Editing a minibinder against autolytic lysozyme

The surface that this binder covered on autolytic lysozyme, an enzyme that cuts bacterial cell walls, was mostly loops, set around a group of aromatic and charged side chains on strands. The binder was a 70-residue miniprotein.

Target sequence: MLHGIDVSSFQSTSYDTDGLSFVFMKATEGRSYVNPRLTAQTKTGRDAGLVVGFYHFLWPGNLDDQADHFLQHAPDRPGDILAVDWENTSDGSHASNAEKDSFIRRLKHLRPHNRVMLYCNREFWLNVDRTSYAGDGLWIADYVTAGKPRIKAKWRIHQYSSQPHDKNVADFASKDALKEWAGG

Starting binder: MRGVPKSRFLAELDELARSPKASPEAKRLFRRAYSRYSRMPDEYVTDSEVEALIQAAKANGVELEEDDFR

The two are predicted to dock like this:
């Protein structure tokens, strides 16, 4: 399994890339938030030869605005991966199943050369999701042994720890296999 | 992916509301935010919401950054 991290404005622009095959940067959230470290964090990952991805924290409503906002900030390069971060906001609200699914489909339509993944935790996958749609692959959060998330569905990335930062394993035989899948 | 832990966000708001150098208006802002978020169910505050607080604090003469909530 390959190792990777995900970073947002709370992580360094010069994160440690030793032993990593991939990195995801938060690009945007909702209609207006942009990760102020996005460009520098992206450069760090590209300079280290990592497979690069970008994620958007999806709020309920205004789906076209959010998609346009995300894609204005996520670089448009074949082989980069896009992800939809589906979880609660502070007041316990979240995008509906229909919103989450149509948002992923909208991104795939607008960026046909990029894989689009669904990120969610185990609670969301088991108890909120009703459609089993994860775009091009499921990125599951469950803080247990790496590679052993407690779900039945096929997954591509497992976020298994948030300490000291978000740590992931990807279910690919090699970095070249990941690159081939990401390139299409 | 997770934003600022609510407990950390509340602790910073409490410290800001108690600062002897903050204006009465700024102190009210921080106390209202504290009350509002203490009643919210999620364990985390989103980056958009942290940014909204930073902008509100700036409008009241207090400069904050996301790092202040780490």
């Amino acid at each position: 399994m390959l190792h990777g991290i995900d970073v947002s404005s709370f992580q360094s622009t010069s994160y440690d890339t030793d032993g990593l095959s991939f990195v995801f940067m938060k690009a945007t959230e909702g209609r207006s938030y942009v990760n102020p470290r996005l460009t520098a964090q992206t450069k760090t990952g590209r300079d280290a030869g990592l497979v690069v991805g970008f994620y958007h924290f999806l709020w309920p409503g205004n789906l076209d605005d959010q998609a346009d906002h995300f894609l204005q900030h996520a670089p448009d390069r074949p082989g980069d991966i896009l992800a939809v971060d589906w979880e609660n906001t502070s007041d316990g609200s979240h995008a509906s199943n229909a919103e989450k699914d149509s948002f992923i489909r909208r991104l795939k339509h607008l960026r046909p050369h990029n894989r689009v993944m669904l990120y969610c935790n185990r609670e969301f996958w088991l108890n909120v999701d009703r459609t089993s749609y994860a775009g091009d692959g499921l990125w599951i959060a469950d803080y247990v042994t790496a590679g052993k998330p407690r779900i039945k569905a096929k997954w591509r990335i497992h976020q298994y720890s948030s300490q000291p930062h978000d740590k992931n394993v990807a279910d690919f035989a090699s970095k070249d296999a990941l690159k081939e899948w990401a390139g299409g | 992916m997770r934003g600022v832990p609510k407990s950390r966000f509340l602790a910073e708001l409490d410290e800001l509301a108690r600062s002897p150098k903050a204006s009465p208006e700024a102190k009210r802002l921080f106390r209202r935010a504290y009350s509002r978020y203490s009643r919210m169910p999620d364990e985390y505050v989103t980056d958009s919401e942290v940014e909204a607080l930073i902008q509100a604090a700036k409008a009241n003469g207090v400069e904050l950054e996301e790092d202040d909530f780490r």

All the structures and outcomes here came from computation rather than measurement, and real binding may differ. Each mutant was made from the best design so far, called the parent, and compared with it.

1. The Y37→S mutant probably bound much less strongly. In the parent, this tyrosine on the binder's second helix rested against target S90. With serine there, the model could not place the binder reliably. The ring may have supported the binder's own fold as well as covering S90.

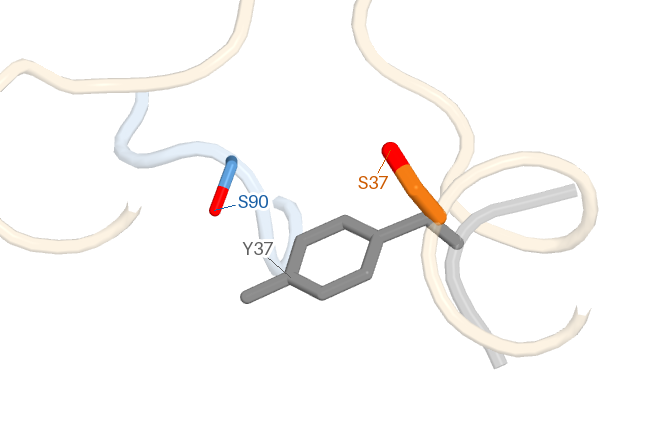
Y37→S beside target S90, with the old side chain in gray, the new one in orange and the target in blue. The close-ups each come from a single predicted structure, whose polar contacts are dashed; the discussion ignores those that don't recur across predictions.

2. The binder with P41→K was predicted to underperform the parent. The loop proline had packed against target D91, whereas lysine only grazed S90 and D91 and formed no salt bridge. Proline's rigid ring probably helped shape the loop to this edge of the target.

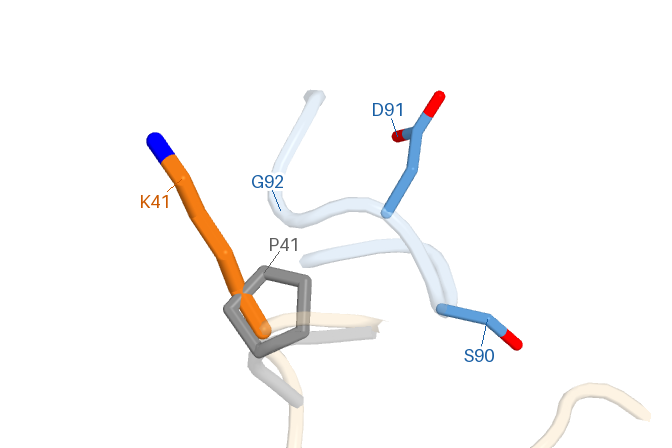
P41→K near target S90, D91 and G92.

3. For G3→E, the predicted call was a large drop in binding. The loop glycine had no lasting contact, while glutamate hydrogen-bonded to target Q11 but sat near the like charge of target D166. Binder R2 gained contacts with target E87 and N88, yet binder Y37, D42 and Y44 lost packing or backbone hydrogen bonds to target S90. The new side chain seemed to have shifted the binder at a net cost.

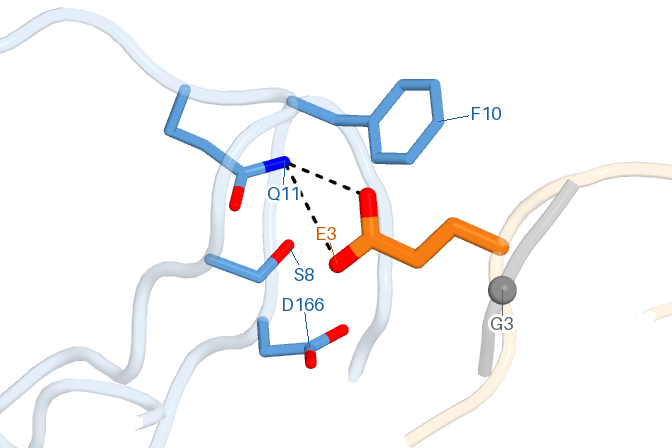
G3→E among target S8, F10, Q11 and D166.

4. Modelled binding after E51→D was about unchanged. Both acids packed against target Y33 from the binder's third helix, and in the mutant binder S48 touched that ring too. The extra length of glutamate appeared unnecessary, and the parent stayed in place.

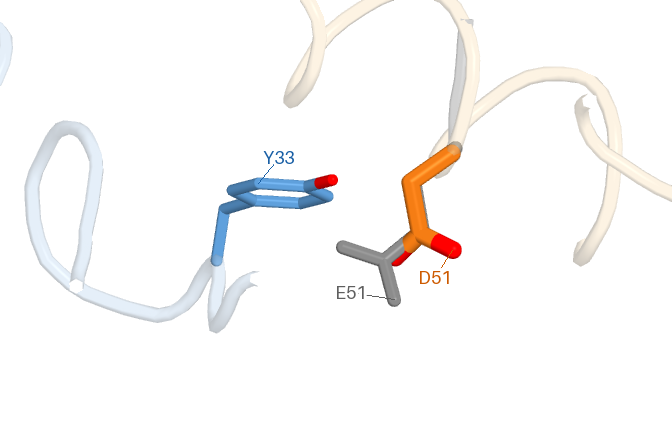
E51→D beside target Y33.

5. The R2→F mutant probably bound far more weakly. The loop arginine had only brushed target E87, Y143 and S162, yet phenylalanine left the model without a trustworthy arrangement of the complex. Such light contacts did not explain the loss, though a positive charge may have suited the acidic surroundings.

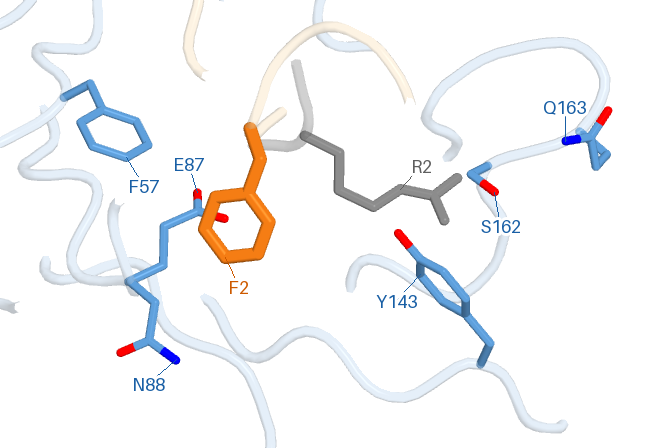
R2→F, laid onto the parent's pose, with target F57, E87, N88, Y143, S162 and Q163.

6. The binder with E12→K + D42→G was expected to roughly match the parent. Position 12, on the first helix, made no stable target contact with either charge. Glycine at loop position 42 gave up aspartate's packing on target S90 but kept the backbone-to-backbone hydrogen bond, which needs no side chain. Binder Y44 lost its own backbone bond to S90, with no evident net penalty. Neither edit was kept.

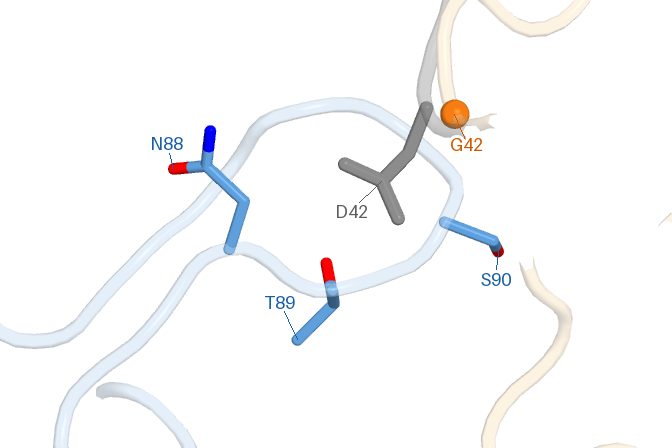
D42→G by target N88, T89 and S90.

7. For S48→G + E66→V, the predicted call was enhanced binding. On the third helix, glycine kept the backbone hydrogen bond to target E29 while shedding serine's side-chain bond and packing. In the binder's tail, valine retained the packing on target F10, a natural partner for a nonpolar group, but lost glutamate's contacts with S9 and Y33.

Elsewhere, binder D47 gained packing on target F10 and binder E49 on target S90, while binder Y44 lost its bond to S90 and binder T46 left target W59. Trimming the side chains may have let the helix settle better, though neither edit could be credited alone. Both were carried into the new parent.

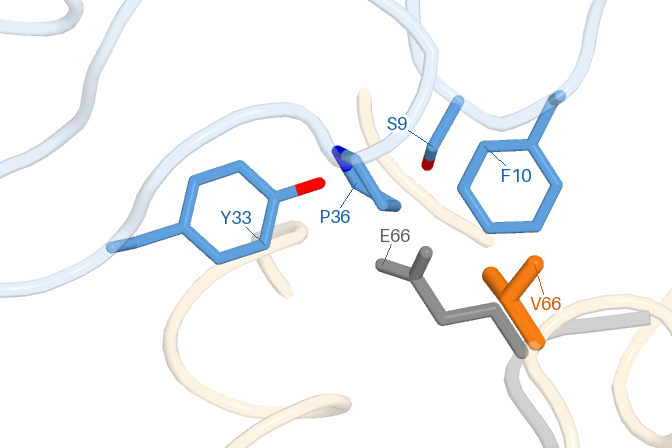
E66→V with target S9, F10, Y33 and P36.

8. Modelled binding after D47→Y was sharply reduced. This aspartate on the third helix had formed a salt bridge with target K26, packed against F10 and Y33, and made a backbone hydrogen bond to E29, despite lying near that residue's like charge. Tyrosine yielded no dependable pose. Removing the charge that paired with K26 and adding a bulky ring were both plausible causes.

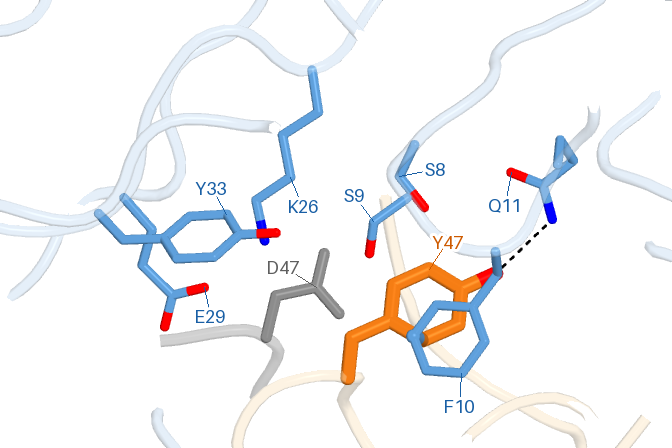
D47→Y among target S8, S9, F10, Q11, K26, E29 and Y33.

9. The M40→N mutant probably bound about as strongly as the parent. Like the loop methionine, asparagine packed against target S90 and D91, and it added a hydrogen bond to S90. At this polar edge, the new bond may only have replaced one with water. The edit was not kept.

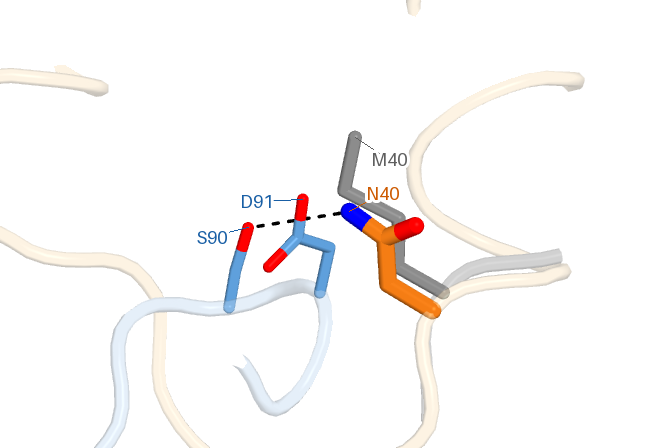
M40→N against target S90 and D91.

10. The binder with E49→R was predicted to fall far short of the parent. From the third helix, glutamate had packed on target W59 and S90 and hydrogen-bonded to both the backbone and side chain of S90. Arginine kept the packing and formed a salt bridge with target D91, but lost those bonds.

Binder D47 and V50 picked up contacts with target S8 and F10, respectively. However, binder M1 lost its backbone bond to target E87, P41 its packing on D91, and D42 its backbone bond to S90. The salt bridge apparently could not make up for the disturbed fit.

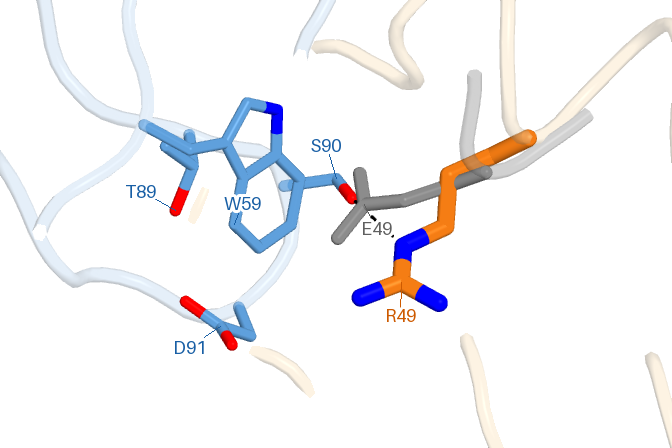
E49→R with target W59, T89, S90 and D91.

11. For D42→N + E49→R, the predicted call was much weaker binding. Arginine again traded the hydrogen bonds to target S90 for a salt bridge with D91. Asparagine lost position 42's backbone bond and packing on S90, only skimming that loop.

Binder T46 exchanged packing on target T89 for a backbone bond to S90, binder D47 exchanged its bond to target E29 for bonds to S9, and binder M40 came off S90. Since E49→R alone had fared about as poorly, the part played by D42→N remained unclear.

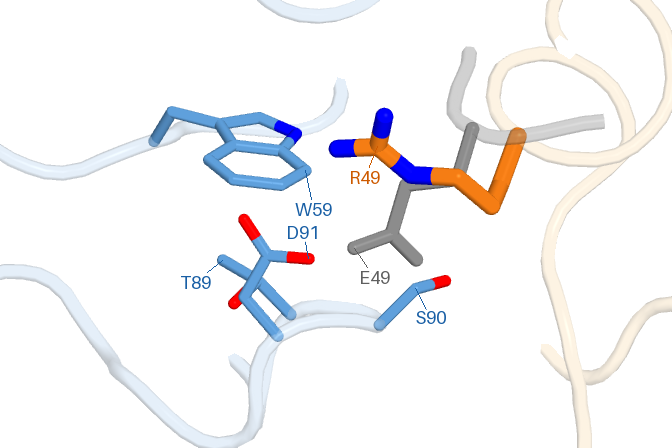
E49→R in the double mutant, with target W59, T89, S90 and D91.

12. Modelled binding after E49→Q was greatly reduced. Glutamine has nearly the shape of glutamate, yet no convincing complex emerged. This suggested that the carboxylate itself mattered, as a charged group is a stronger hydrogen-bond acceptor for target S90 than a neutral amide.

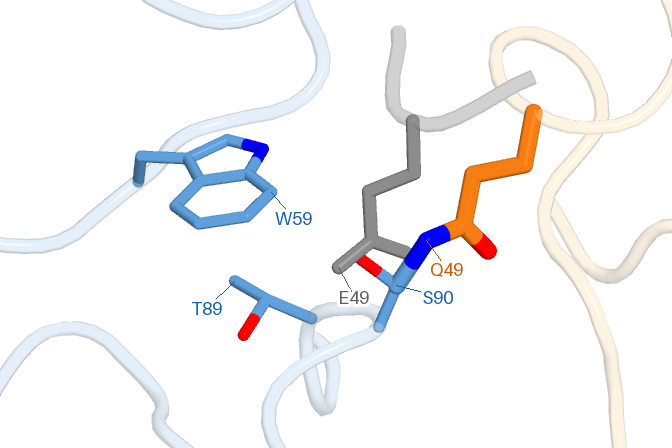
E49→Q near target W59, T89 and S90.

13. The M1→G mutant probably bound much less tightly. The binder's first residue had nestled among target D6, Y55, D85, Y119 and W139, with backbone hydrogen bonds to D85 and E87. Glycine lost the packing and the bonds, leaving only glancing contacts. Methionine's flexible, nonpolar side chain likely filled this aromatic pocket and held the chain's end against the acids.

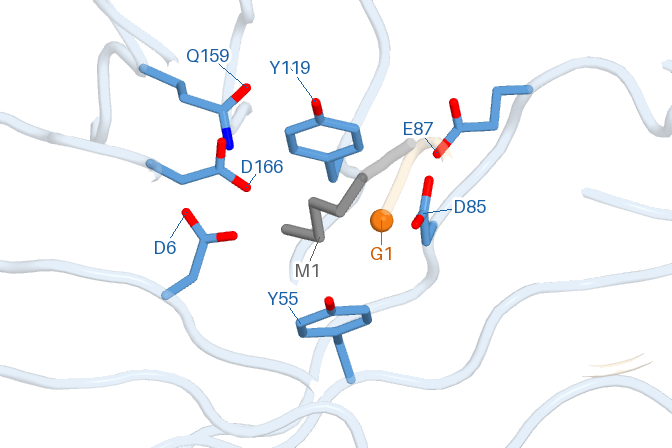
M1→G with target D6, Y55, D85, E87, Y119, Q159 and D166.

14. The binder with P41→M + E51→Q was expected to underperform the parent by a wide margin. Methionine lost proline's packing on target D91 and hardly reached the loop, much as lysine had. Glutamine still lay against target Y33, while binder E49 lost its packing on S90. Mutant 2 made the proline's removal a likely contributor, but a cost from E51→Q could not be excluded.

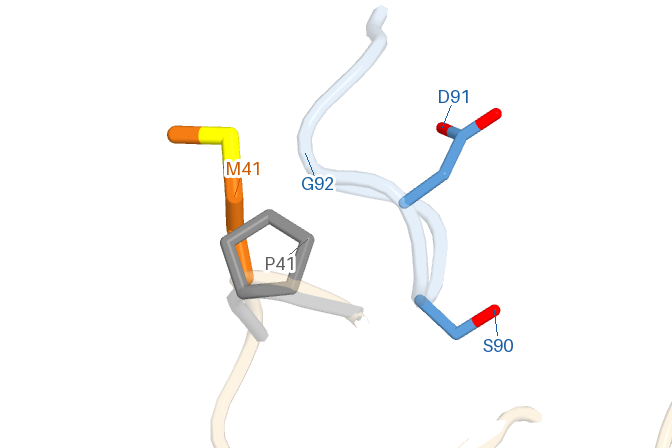
P41→M near target S90, D91 and G92.

15. For E49→I, the predicted call was a steep loss of binding. Isoleucine still touched target S90, but its side chain could not hydrogen-bond and no longer packed on W59. Binder P41 and D42 also lost packing on target D91 and the backbone bond to S90, respectively. Together with arginine and glutamine, this pointed to a need for the acid.

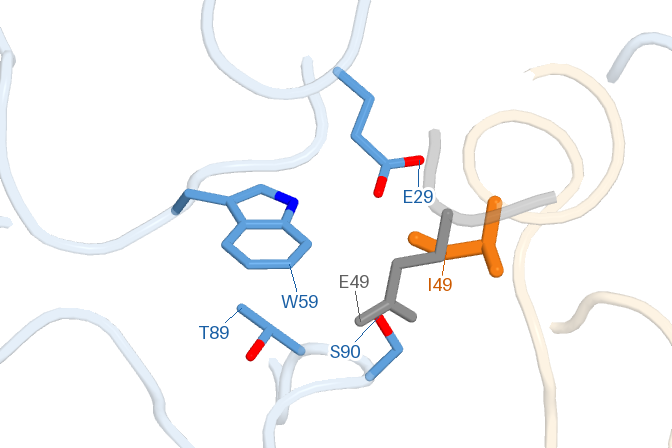
E49→I with target E29, W59, T89 and S90.

16. Modelled binding after D47→E was improved. Glutamate kept the salt bridge with target K26 and the packing on F10 and Y33, and added hydrogen bonds to S8, S9 and Y33, including one to the S9 backbone. The backbone bond to target E29 went, but so did the close approach of like charges. One extra methylene seemed to carry the acid to better partners, where tyrosine had offered bulk without charge. This edit was kept.

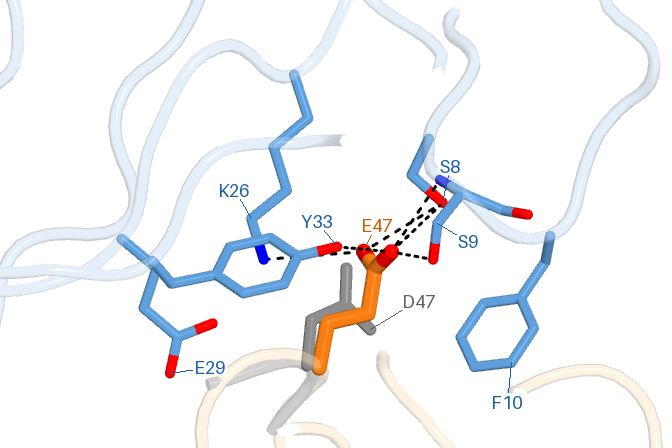
D47→E among target S8, S9, F10, K26, E29 and Y33.

The best design was mutant 16, carrying D47→E + S48→G + E66→V. It was predicted to bind more strongly than the starting binder, with a confidently modelled interface.

Final binder: MRGVPKSRFLAELDELARSPKASPEAKRLFRRAYSRYSRMPDEYVTEGEVEALIQAAKANGVELEVDDFR

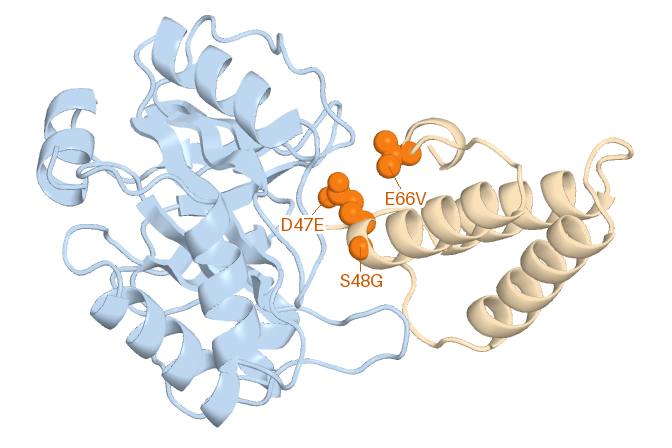
The final complex, with the target in pale blue, the binder in pale orange and the side chains that differ from the start as orange spheres.

The predictions favored three anchors on this target: methionine at binder position 1 for the pocket lined by target Y55, Y119 and W139; glutamate at 47 to reach target K26, S8, S9 and Y33; and glutamate at 49 to hydrogen-bond with target S90. Around target S90 and D91, they favored keeping binder Y37, P41 and the backbone bond from position 42. Glycine at binder position 48 and valine at 66, the latter against target F10, were favored as a pair.

Binder positions 12, 40, 42 and 51 tolerated some substitutions. The changes to avoid were emptying the methionine pocket, replacing the acid at 47 or 49 with a neutral or positive residue, and putting a ring at 2 or an acid at 3. A new hydrogen bond or salt bridge was no guarantee of better predicted binding, especially when the hold on target S90 loosened.